# Shaping a nanobody against a small heat shock protein domain

The surface our nanobody covers is built from two stretches of the target, an SHSP domain-containing protein from Pentapetalae. One is a strand with exposed backbone and alternating polar and valine side chains. The other is a charged loop running into a second strand.

Here is the target: MDVVESERNYVLTVEVPGVSSKDIRVEVSDQKLTVMGMRRAWKVSAFSNESIMSYHKREITQGPYQITWPLPTNVNKDRVSAEFVEGFLQIIVPKL

And here is the starting nanobody: EVQLVESGGGLVQAGGSLRLSCVASGITIEDLSMAWYRQPPGNERDWVATISEILIAYADSVKGRFTVSRDNAKNTLYLQMNSLEPEDTATYYCWDRYNDIWGQGTLVTVSS

Predicted complex (target, then binder):
């Protein structure tokens, strides 16, 4: 996850290739922002009707993930927004 | 023609629970950014909670006690309020962020 500060916003970017909106949630509370979700082996299950016999390589990270960022005190929490942009989750945290 | 109508407010003892509803008409609320605000007597409106497609956010004062949700089939936004305290006494409003439409409010009174 990257966090970039601009004049009016903090912009958080999380790499989430193959993650759908039903597999991810952003929560803001307790002076922190938390991204929670599940990375799935979607492409194997989506393109094959066959059972897996063996793994010859298994290097892609899968399973649940959680990333936490402490919120600065000068943010407008009621105007935080989040959306998917081309395999990234972009979160905009406006400053006061 | 877009209307938001809150209901479910009332008098409750401290430690009690209430569930507020906000029924939308003239707009489909699925995937929209919707919020709950509250206005304590003699004070300004304070943000309570926000829900969108992937975002849920709570004010620190209500975290762990309040839960925002929606039922897209009923076009209704909910606020489940547990462990209520006298400081939660306020008129509660739902808000459609994109159209800047507010409901008329529902009064919640929490007695000690």
């Amino acid at each position: 996850m990257d966090v970039v500060e601009s004049e009016r916003n903090y912009v958080l970017t999380v790499e989430v290739p193959g993650v759908s909106s039903k597999d991810i949630r952003v929560e803001v509370s307790d002076q922190k922002l938390t991204v929670m979700g599940m990375r799935r082996a979607w492409k194997v299950s989506a393109f094959s009707n066959e059972s897996i016999m063996s793994y010859h390589k298994r290097e892609i990270t899968q399973g649940p993930y959680q990333i936490t960022w402490p919120l600065p005190t000068n943010v407008n929490k009621d105007r935080v927004s989040a959306e998917f942009v081309e395999g990234f989750l972009q979160i905009i945290v406006p400053k006061l | 023609e877009v209307q938001l109508v809150e209901s479910g407010g009332g008098l409750v003892q401290a430690g009690g629970s209430l569930r507020l509803s906000c029924v939308a008409s003239g707009i489909t609320i699925e995937d929209l950014s919707m919020a709950w605000y509250r206005q304590p007597p003699g004070n300004e409106r304070d943000w309570v909670a926000t829900i969108s497609e992937i975002l849920i956010a709570y004010a620190d004062s209500v975290k762990g006690r309040f839960t925002v949700s929606r039922d897209n089939a009923k076009n209704t936004l909910y606020l489940q309020m547990n462990s209520l305290e006298p400081e939660d006494t306020a008129t509660y409003y739902c808000w459609d962020r994109y159209n800047d439409i507010w409901g008329q409010g529902t009064l919640v009174t929490v007695s000690s």

All structures here are modeled, so read every effect on binding as a prediction rather than a measurement. Numbering runs sequentially along each chain and follows no antibody scheme.

At the start, the binder's CDR2 pairs its backbone with target Val26 and Val28. Binder framework residues Tyr37, Trp47 and Asp60 meet the target loop around Lys77 and Asp78, while Arg97 of CDR3 lies against target Arg79. Each trial modifies the best design so far, which we call the current lead.

## Trial 1: p.Leu55Val/p.Tyr58Asp

We begin in CDR2 with p.Leu55Val/p.Tyr58Asp, which is computed to be favorable and becomes the current lead. Valine keeps leucine's packing against target Val26 and Val80 and adds Ser81 and Ala82. Aspartate preserves the backbone pairing with target Val28 and gains hydrogen bonds to Ser29 and, through backbone, Lys77. Elsewhere, binder Trp47 and Thr50 gain hydrogen bonds to target Asp78, while binder Lys63 loses its salt bridge to target Asp30. Valine's preference for strands and aspartate's polarity may both help, but we cannot separate them.

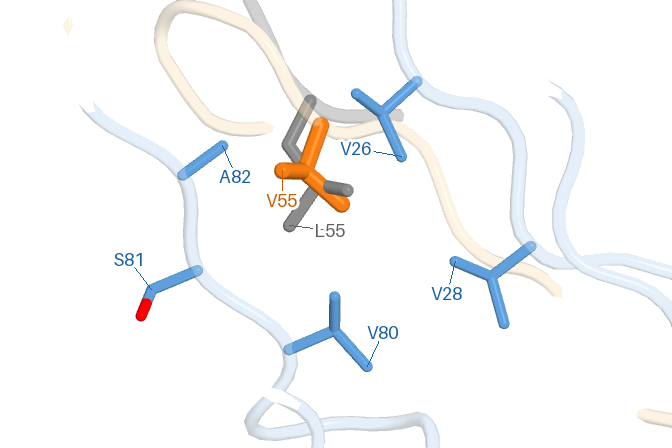
Binder p.Leu55Val, with the old side chain gray, the new one orange, and target Val26, Val28, Val80, Ser81 and Ala82 blue. Here and below, any dashes link polar atoms that lie close in one sampled model; only those that persist from model to model count as bonds in the text.

## Trial 2: p.Thr50Asp/p.Arg97Lys

With p.Thr50Asp/p.Arg97Lys, in CDR2 and CDR3, the nanobody is expected to be a much weaker binder. In the current lead, both original residues hydrogen-bond to target Asp78, and the arginine also forms a salt bridge with it. The variant has no reliable placement on the target. Repulsion between the new aspartate and target Asp78 is plausible, as is poorer hydrogen bonding by lysine.

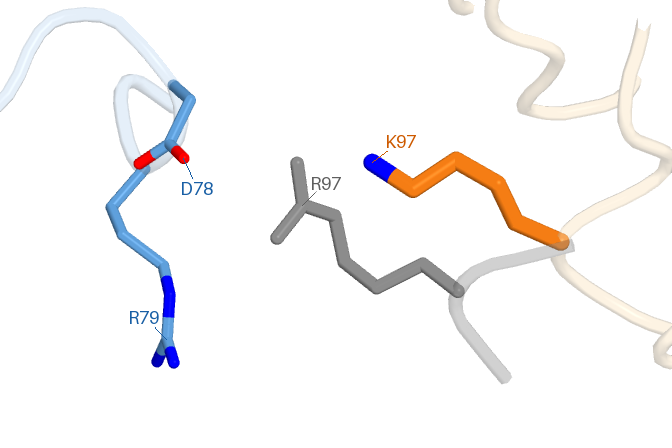
Binder p.Arg97Lys beside target Asp78 and Arg79.

## Trial 3: p.Ile54Tyr

The CDR2 mutation p.Ile54Tyr is computed to be roughly neutral, so the current lead stays. The larger ring retains packing against target Ser21, Ala82 and Phe84, and trades packing on Arg25 and Val26 for Ile24 and Glu83. Binder Glu53 also loses its hydrogen bond to target Ser21. Gains and losses appear to cancel.

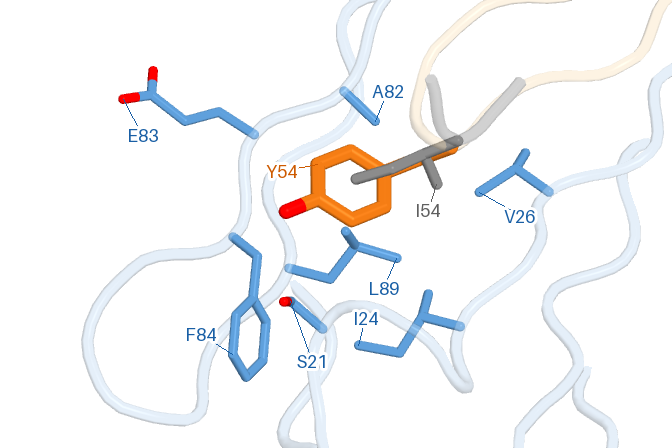
Binder p.Ile54Tyr among target residues including Ser21, Ile24, Ala82, Glu83 and Phe84.

## Trial 4: p.Glu53Asn/p.Ala57Trp

Staying in CDR2, p.Glu53Asn/p.Ala57Trp is computed to be strongly unfavorable. The original glutamate hydrogen-bonds to target Ser21, and the alanine rests against target Val28. No dependable complex emerges, but we can suspect that tryptophan is too bulky for a site occupied by a methyl group.

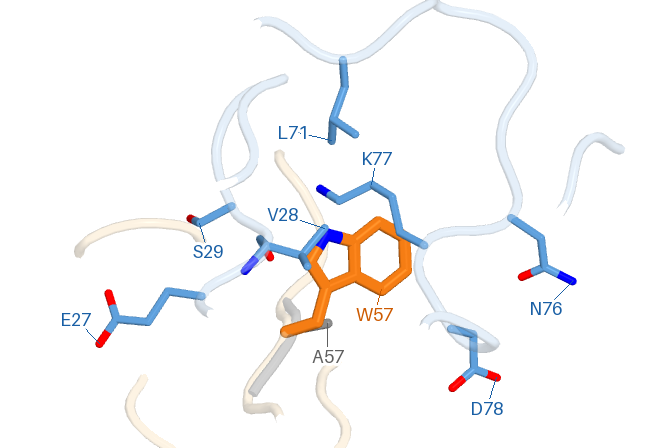
Binder p.Ala57Trp laid onto the earlier design's pose, near target Val28, Leu71, Lys77 and Asp78.

## Trial 5: p.Glu53Leu/p.Arg97Tyr

The p.Glu53Leu/p.Arg97Tyr variant is expected to be a far weaker binder. Leucine cannot reproduce glutamate's hydrogen bond to target Ser21, and tyrosine has no positive charge for target Asp78. Either loss could matter, though the variant's position is too uncertain to show new contacts.

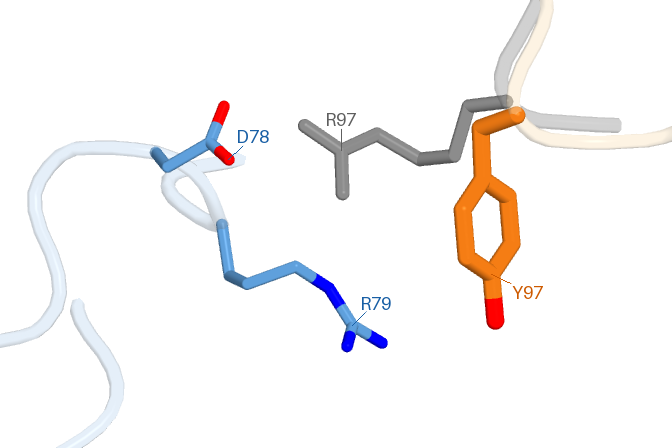
Binder p.Arg97Tyr superimposed on the earlier pose, with target Asp78 and Arg79.

## Trial 6: p.Arg97His

On its own, p.Arg97His is computed to be unfavorable. Histidine still hydrogen-bonds to target Asp78, but the salt bridge and the bond to that residue's backbone are gone. Arginine's reach and charge seem worth the cost of sitting near the target's positive Arg79.

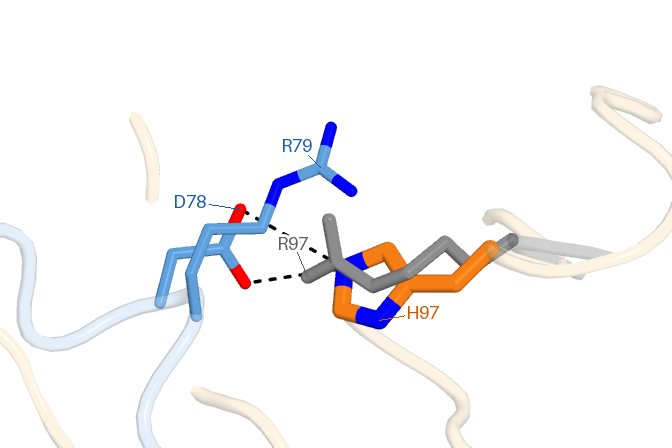
Binder p.Arg97His next to target Asp78 and Arg79.

## Trial 7: p.Arg97Pro

At the same position, p.Arg97Pro is computed to be highly unfavorable. Proline offers target Asp78 neither a charge nor a hydrogen bond donor, and its ring may also distort CDR3. With no trustworthy structure of the complex, both explanations remain inferences.

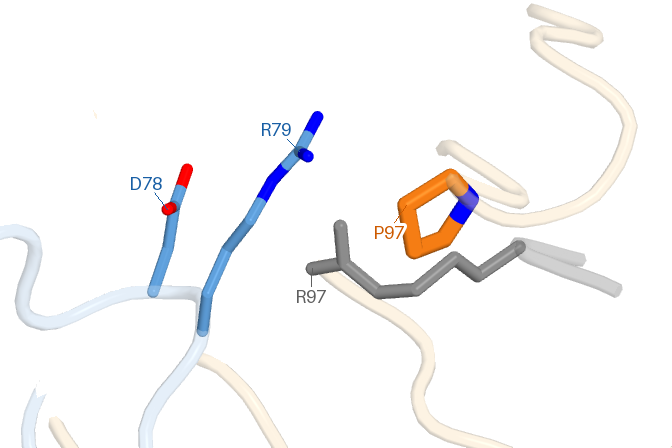
Binder p.Arg97Pro with target Asp78 and Arg79.

## Trial 8: p.Asp58Met/p.Arg97Ile

Carrying p.Asp58Met/p.Arg97Ile, the design is expected to be a weaker binder. Methionine keeps the backbone pairing with target Val28 but drops the bonds to Ser29 and Lys77. Isoleucine only grazes target Asp78, which also loses its hydrogen bond to binder Trp47. New framework contacts with target Ser29 and Asp30 apparently cannot compensate for putting hydrophobic groups at these polar sites.

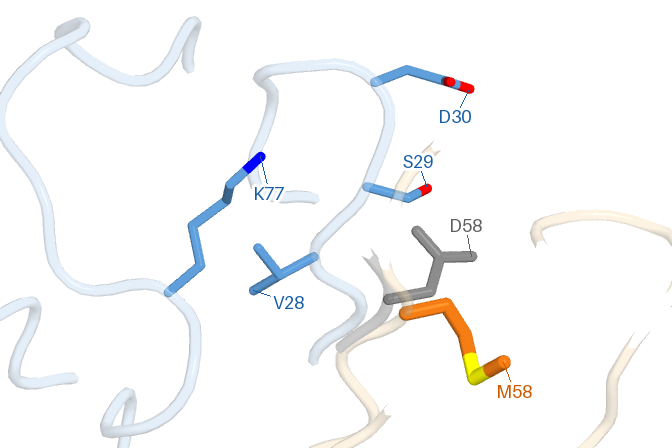
Binder p.Asp58Met near target Val28, Ser29, Asp30 and Lys77.

## Trial 9: p.Ile56Asn

In the middle of the CDR2 strand, p.Ile56Asn is computed to be favorable, and we carry it forward. Where isoleucine packs against target Arg25, asparagine hydrogen-bonds to it, with the strand pairing intact. Binder Ser52, Glu53 and Ile54 also gain backbone hydrogen bonds to that arginine. The small amide may help settle its charged end into a cradle of polar groups.

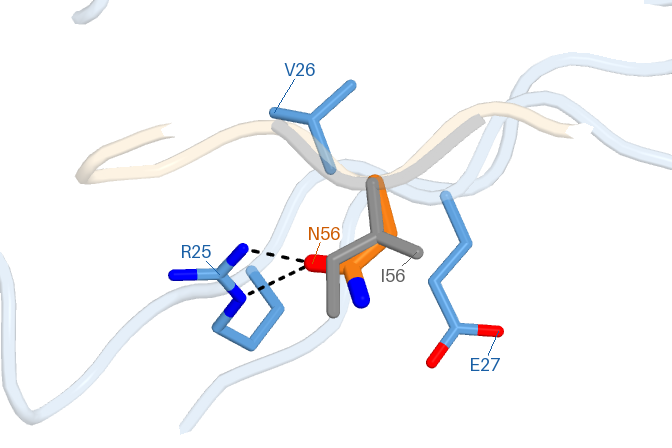
Binder p.Ile56Asn alongside target Arg25, Val26 and Glu27.

## Trial 10: p.Ala57Leu

One residue along, p.Ala57Leu is computed to be strongly unfavorable. Alanine fits against target Val28, between binder residues that both pair with the target's backbone. The leucine variant cannot be placed with confidence, and the likely reason is space: a larger side chain could pry the strands apart.

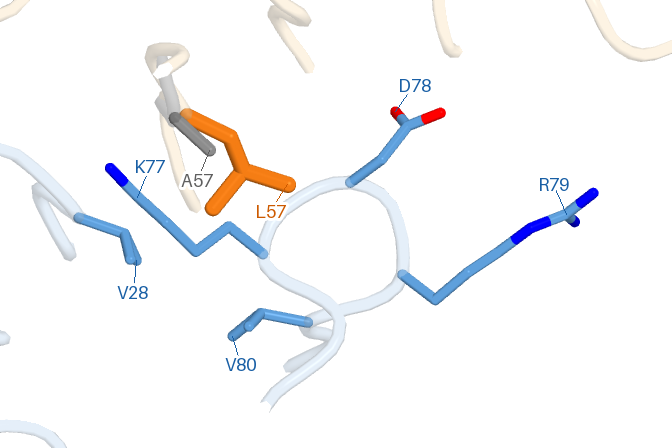
Binder p.Ala57Leu overlaid on the earlier pose, near target Val28, Lys77, Asp78 and Val80.

## Trial 11: p.Val55Ile/p.Arg97Asp

A design with p.Val55Ile/p.Arg97Asp is expected to be a much weaker binder. The valine packs against target Val80 and Ser81, while the arginine pairs with target Asp78. Reversing that charge looks more disruptive than adding one carbon, but the complex is poorly defined and the isoleucine's own effect is unknown.

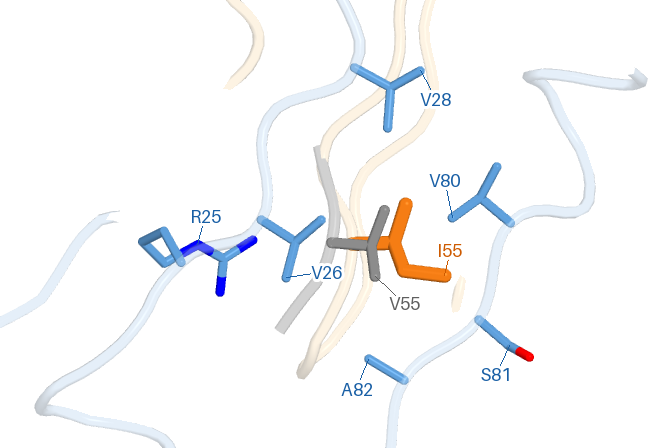
Binder p.Val55Ile placed on the earlier pose, near target Val26, Val80, Ser81 and Ala82.

## Trial 12: p.Ile54Tyr

We return to p.Ile54Tyr, now with binder Asn56 present, and it is computed to be favorable and joins the current lead. Tyrosine keeps target Ser21, Ala82 and Phe84 and adds Glu83, giving up packing on Val26 and a backbone bond to Arg25. Binder Glu53 leaves target Ser21, and binder Arg97 gains packing on target Arg79.

Why the difference from trial 3? Perhaps because the isoleucine's packing on target Arg25 is already gone once binder Asn56 holds that residue, making the swap less costly.

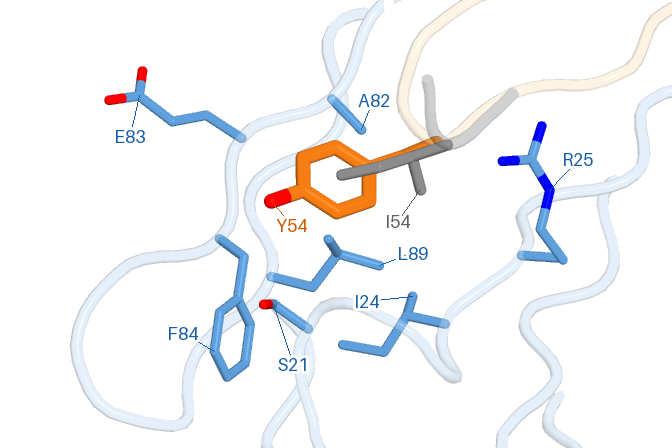
Binder p.Ile54Tyr with target residues including Ser21, Arg25, Ala82, Glu83 and Phe84.

## Trial 13: p.Arg97Asp

Taken alone, p.Arg97Asp is computed to be very unfavorable. It removes the salt bridge to target Asp78 and yields no credible bound arrangement. Although an acid might in principle attract target Arg79, the result suggests that this position answers mainly to the target's aspartate.

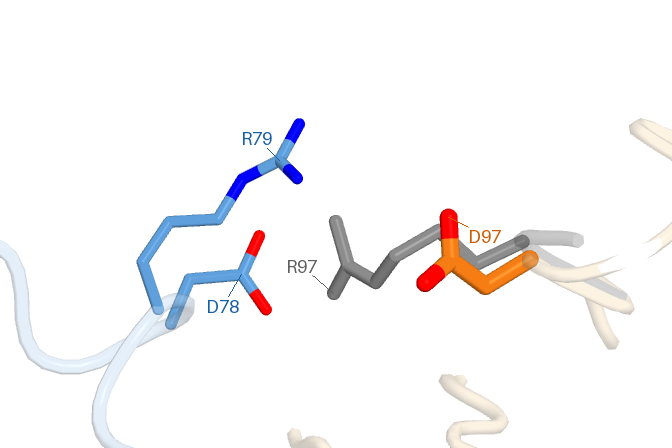
Binder p.Arg97Asp laid onto the earlier pose, beside target Asp78 and Arg79.

## Trial 14: p.Glu30Arg/p.Glu53Arg

The double charge reversal p.Glu30Arg/p.Glu53Arg is computed to be strongly unfavorable. Binder Glu30, in CDR1, has no persistent target contact, and Glu53 now makes only a backbone bond to target Arg25. Those contacts explain little, and the variant's placement is unresolved. Added positive charge may be unwelcome near target Lys22 and Arg25.

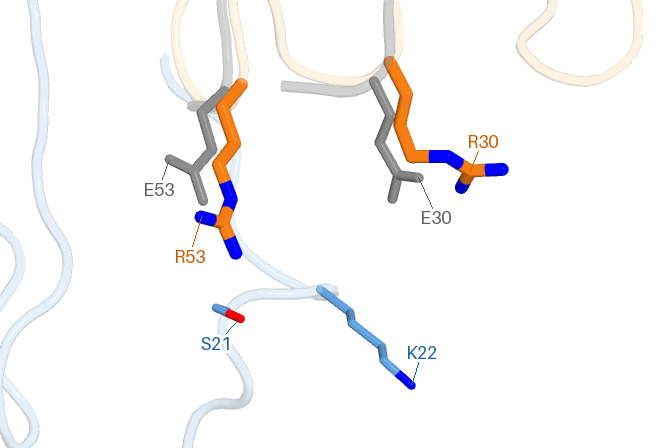
Binder p.Glu30Arg/p.Glu53Arg with target Ser21 and Lys22.

## Trial 15: p.Glu30Gln

With p.Glu30Gln, the nanobody is expected to bind about as well as the current lead, which we keep. Neither side chain engages the target consistently, although binder Arg97 loses its packing on target Arg79. The negative charge here seems dispensable.

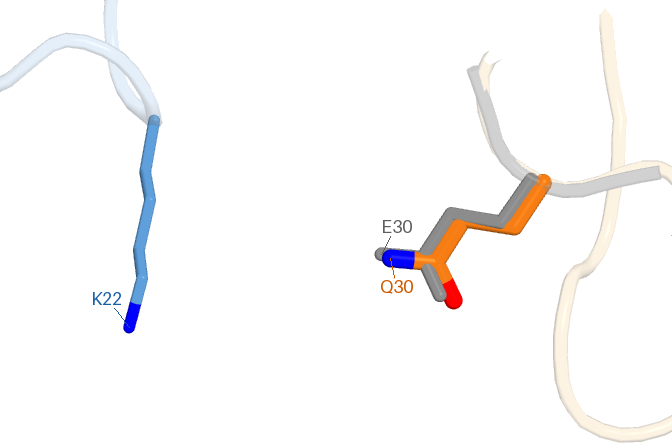
Binder p.Glu30Gln and target Lys22.

## Trial 16: p.Asn56Thr

Back in CDR2, p.Asn56Thr is computed to be about neutral and is not adopted. Threonine preserves the pairing with target Val26 and Val28, yet target Arg25 loses its hydrogen bonds to this side chain and to binder Ser52, Glu53 and Val55. The contacts do not explain this tolerance, which warns us against crediting those bonds alone for trial 9. Being small and polar may be what counts.

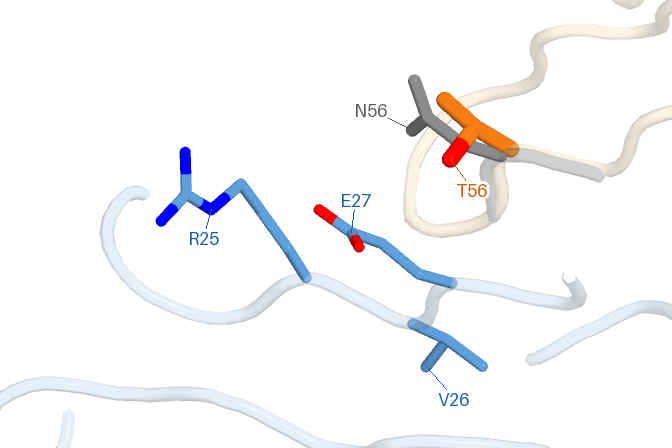
Binder p.Asn56Thr beside target Arg25, Val26 and Glu27.

## Trial 17: p.Thr50Tyr/p.Asp58Tyr

Next comes p.Thr50Tyr/p.Asp58Tyr, and this variant is expected to be a far weaker binder. Large rings replace the short side chains that bond to target Asp78 and Ser29, and no convincing complex results. Since the starting design accommodates Tyr58, crowding at binder position 50 is a reasonable but unproven suspect.

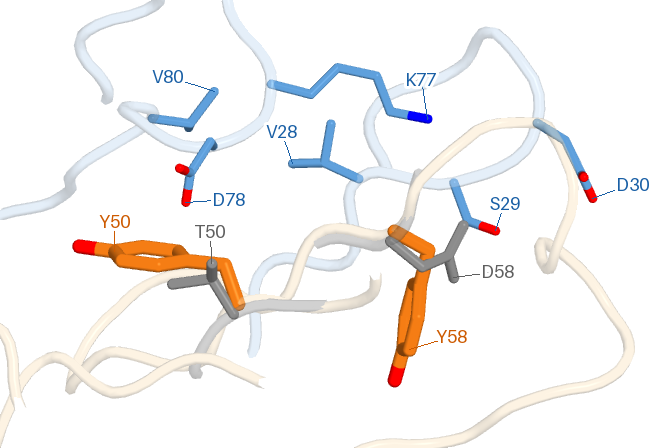
Binder p.Thr50Tyr/p.Asp58Tyr overlaid on the earlier pose, near target Val28, Ser29, Lys77 and Asp78.

## Trial 18: p.Ser33Thr/p.Tyr98Asn

Spanning CDR1 and CDR3, p.Ser33Thr/p.Tyr98Asn is computed to be favorable, and both mutations enter the current lead. Neither position has a lasting target contact before or after, but neighboring binder Arg97 regains a hydrogen bond to the backbone of target Asp78. An indirect effect on loop shape is possible, from either mutation or both.

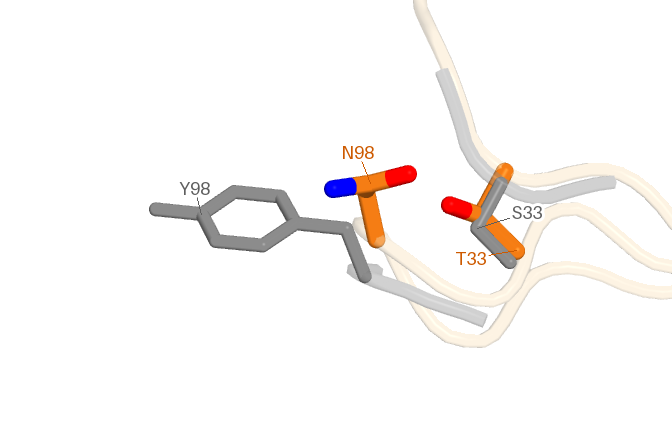
Binder p.Ser33Thr/p.Tyr98Asn, with no target residue close enough to draw.

## Trial 19: p.Ser52Met/p.Asn56Asp

The CDR2 pair p.Ser52Met/p.Asn56Asp is computed to be highly unfavorable. Both original residues hydrogen-bond to target Arg25, the serine through backbone. Aspartate looks like a natural partner for arginine, yet the variant finds no well-defined position. Methionine may disturb the turn, or target Glu27 may repel the new acid.

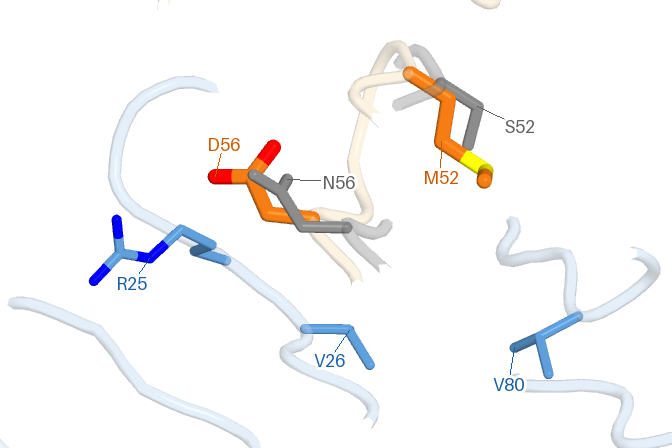
Binder p.Ser52Met/p.Asn56Asp with target Arg25, Val26 and Val80.

## The design with p.Ser33Thr/p.Ile54Tyr/p.Leu55Val/p.Ile56Asn/p.Tyr58Asp/p.Tyr98Asn

The best design overall combines the mutations of trials 1, 9, 12 and 18. It is expected to be a much stronger binder than the start, with moderate confidence in its modeled interface.

Its sequence is: EVQLVESGGGLVQAGGSLRLSCVASGITIEDLTMAWYRQPPGNERDWVATISEYVNADADSVKGRFTVSRDNAKNTLYLQMNSLEPEDTATYYCWDRNNDIWGQGTLVTVSS

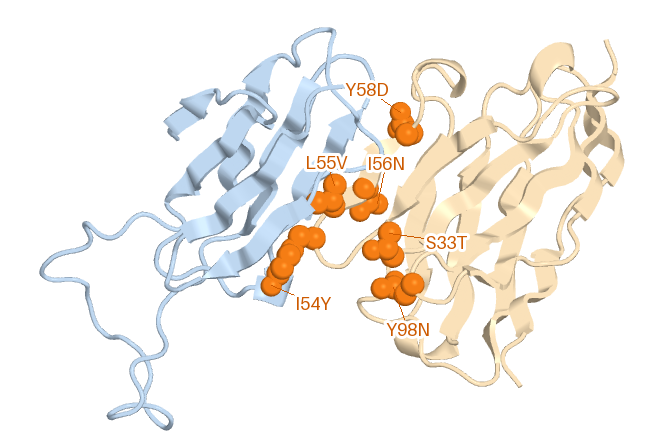
The whole final complex, with the target pale blue, the binder pale orange, and side chains that differ from the start as orange spheres.

So what does this target want? The predictions favor a CDR2 strand whose positions 54, 56 and 58 pair with the backbone of target Val26 and Val28. Along it, they favor a small polar residue at 56, either asparagine or threonine, and, with asparagine there, a tyrosine at 54 lying against target Ala82, Glu83 and Phe84. Valine at 55, facing target Val80, and aspartate at 58, facing target Ser29, are favored as a pair. So are binder Thr33 and Asn98, outside the direct contacts.

At the charged loop, the predictions favor surrounding target Asp78 with hydrogen bond donors: binder Trp47, Thr50 and especially Arg97, whose every replacement, alone or paired, is computed to be unfavorable.

They argue against enlarging binder Ala57 and, less certainly because those mutations come in pairs, against acid or bulk at binder position 50 and arginines at 30 and 53. The favored binder keeps its strand close against the target and holds a long, positive side chain within reach of target Asp78.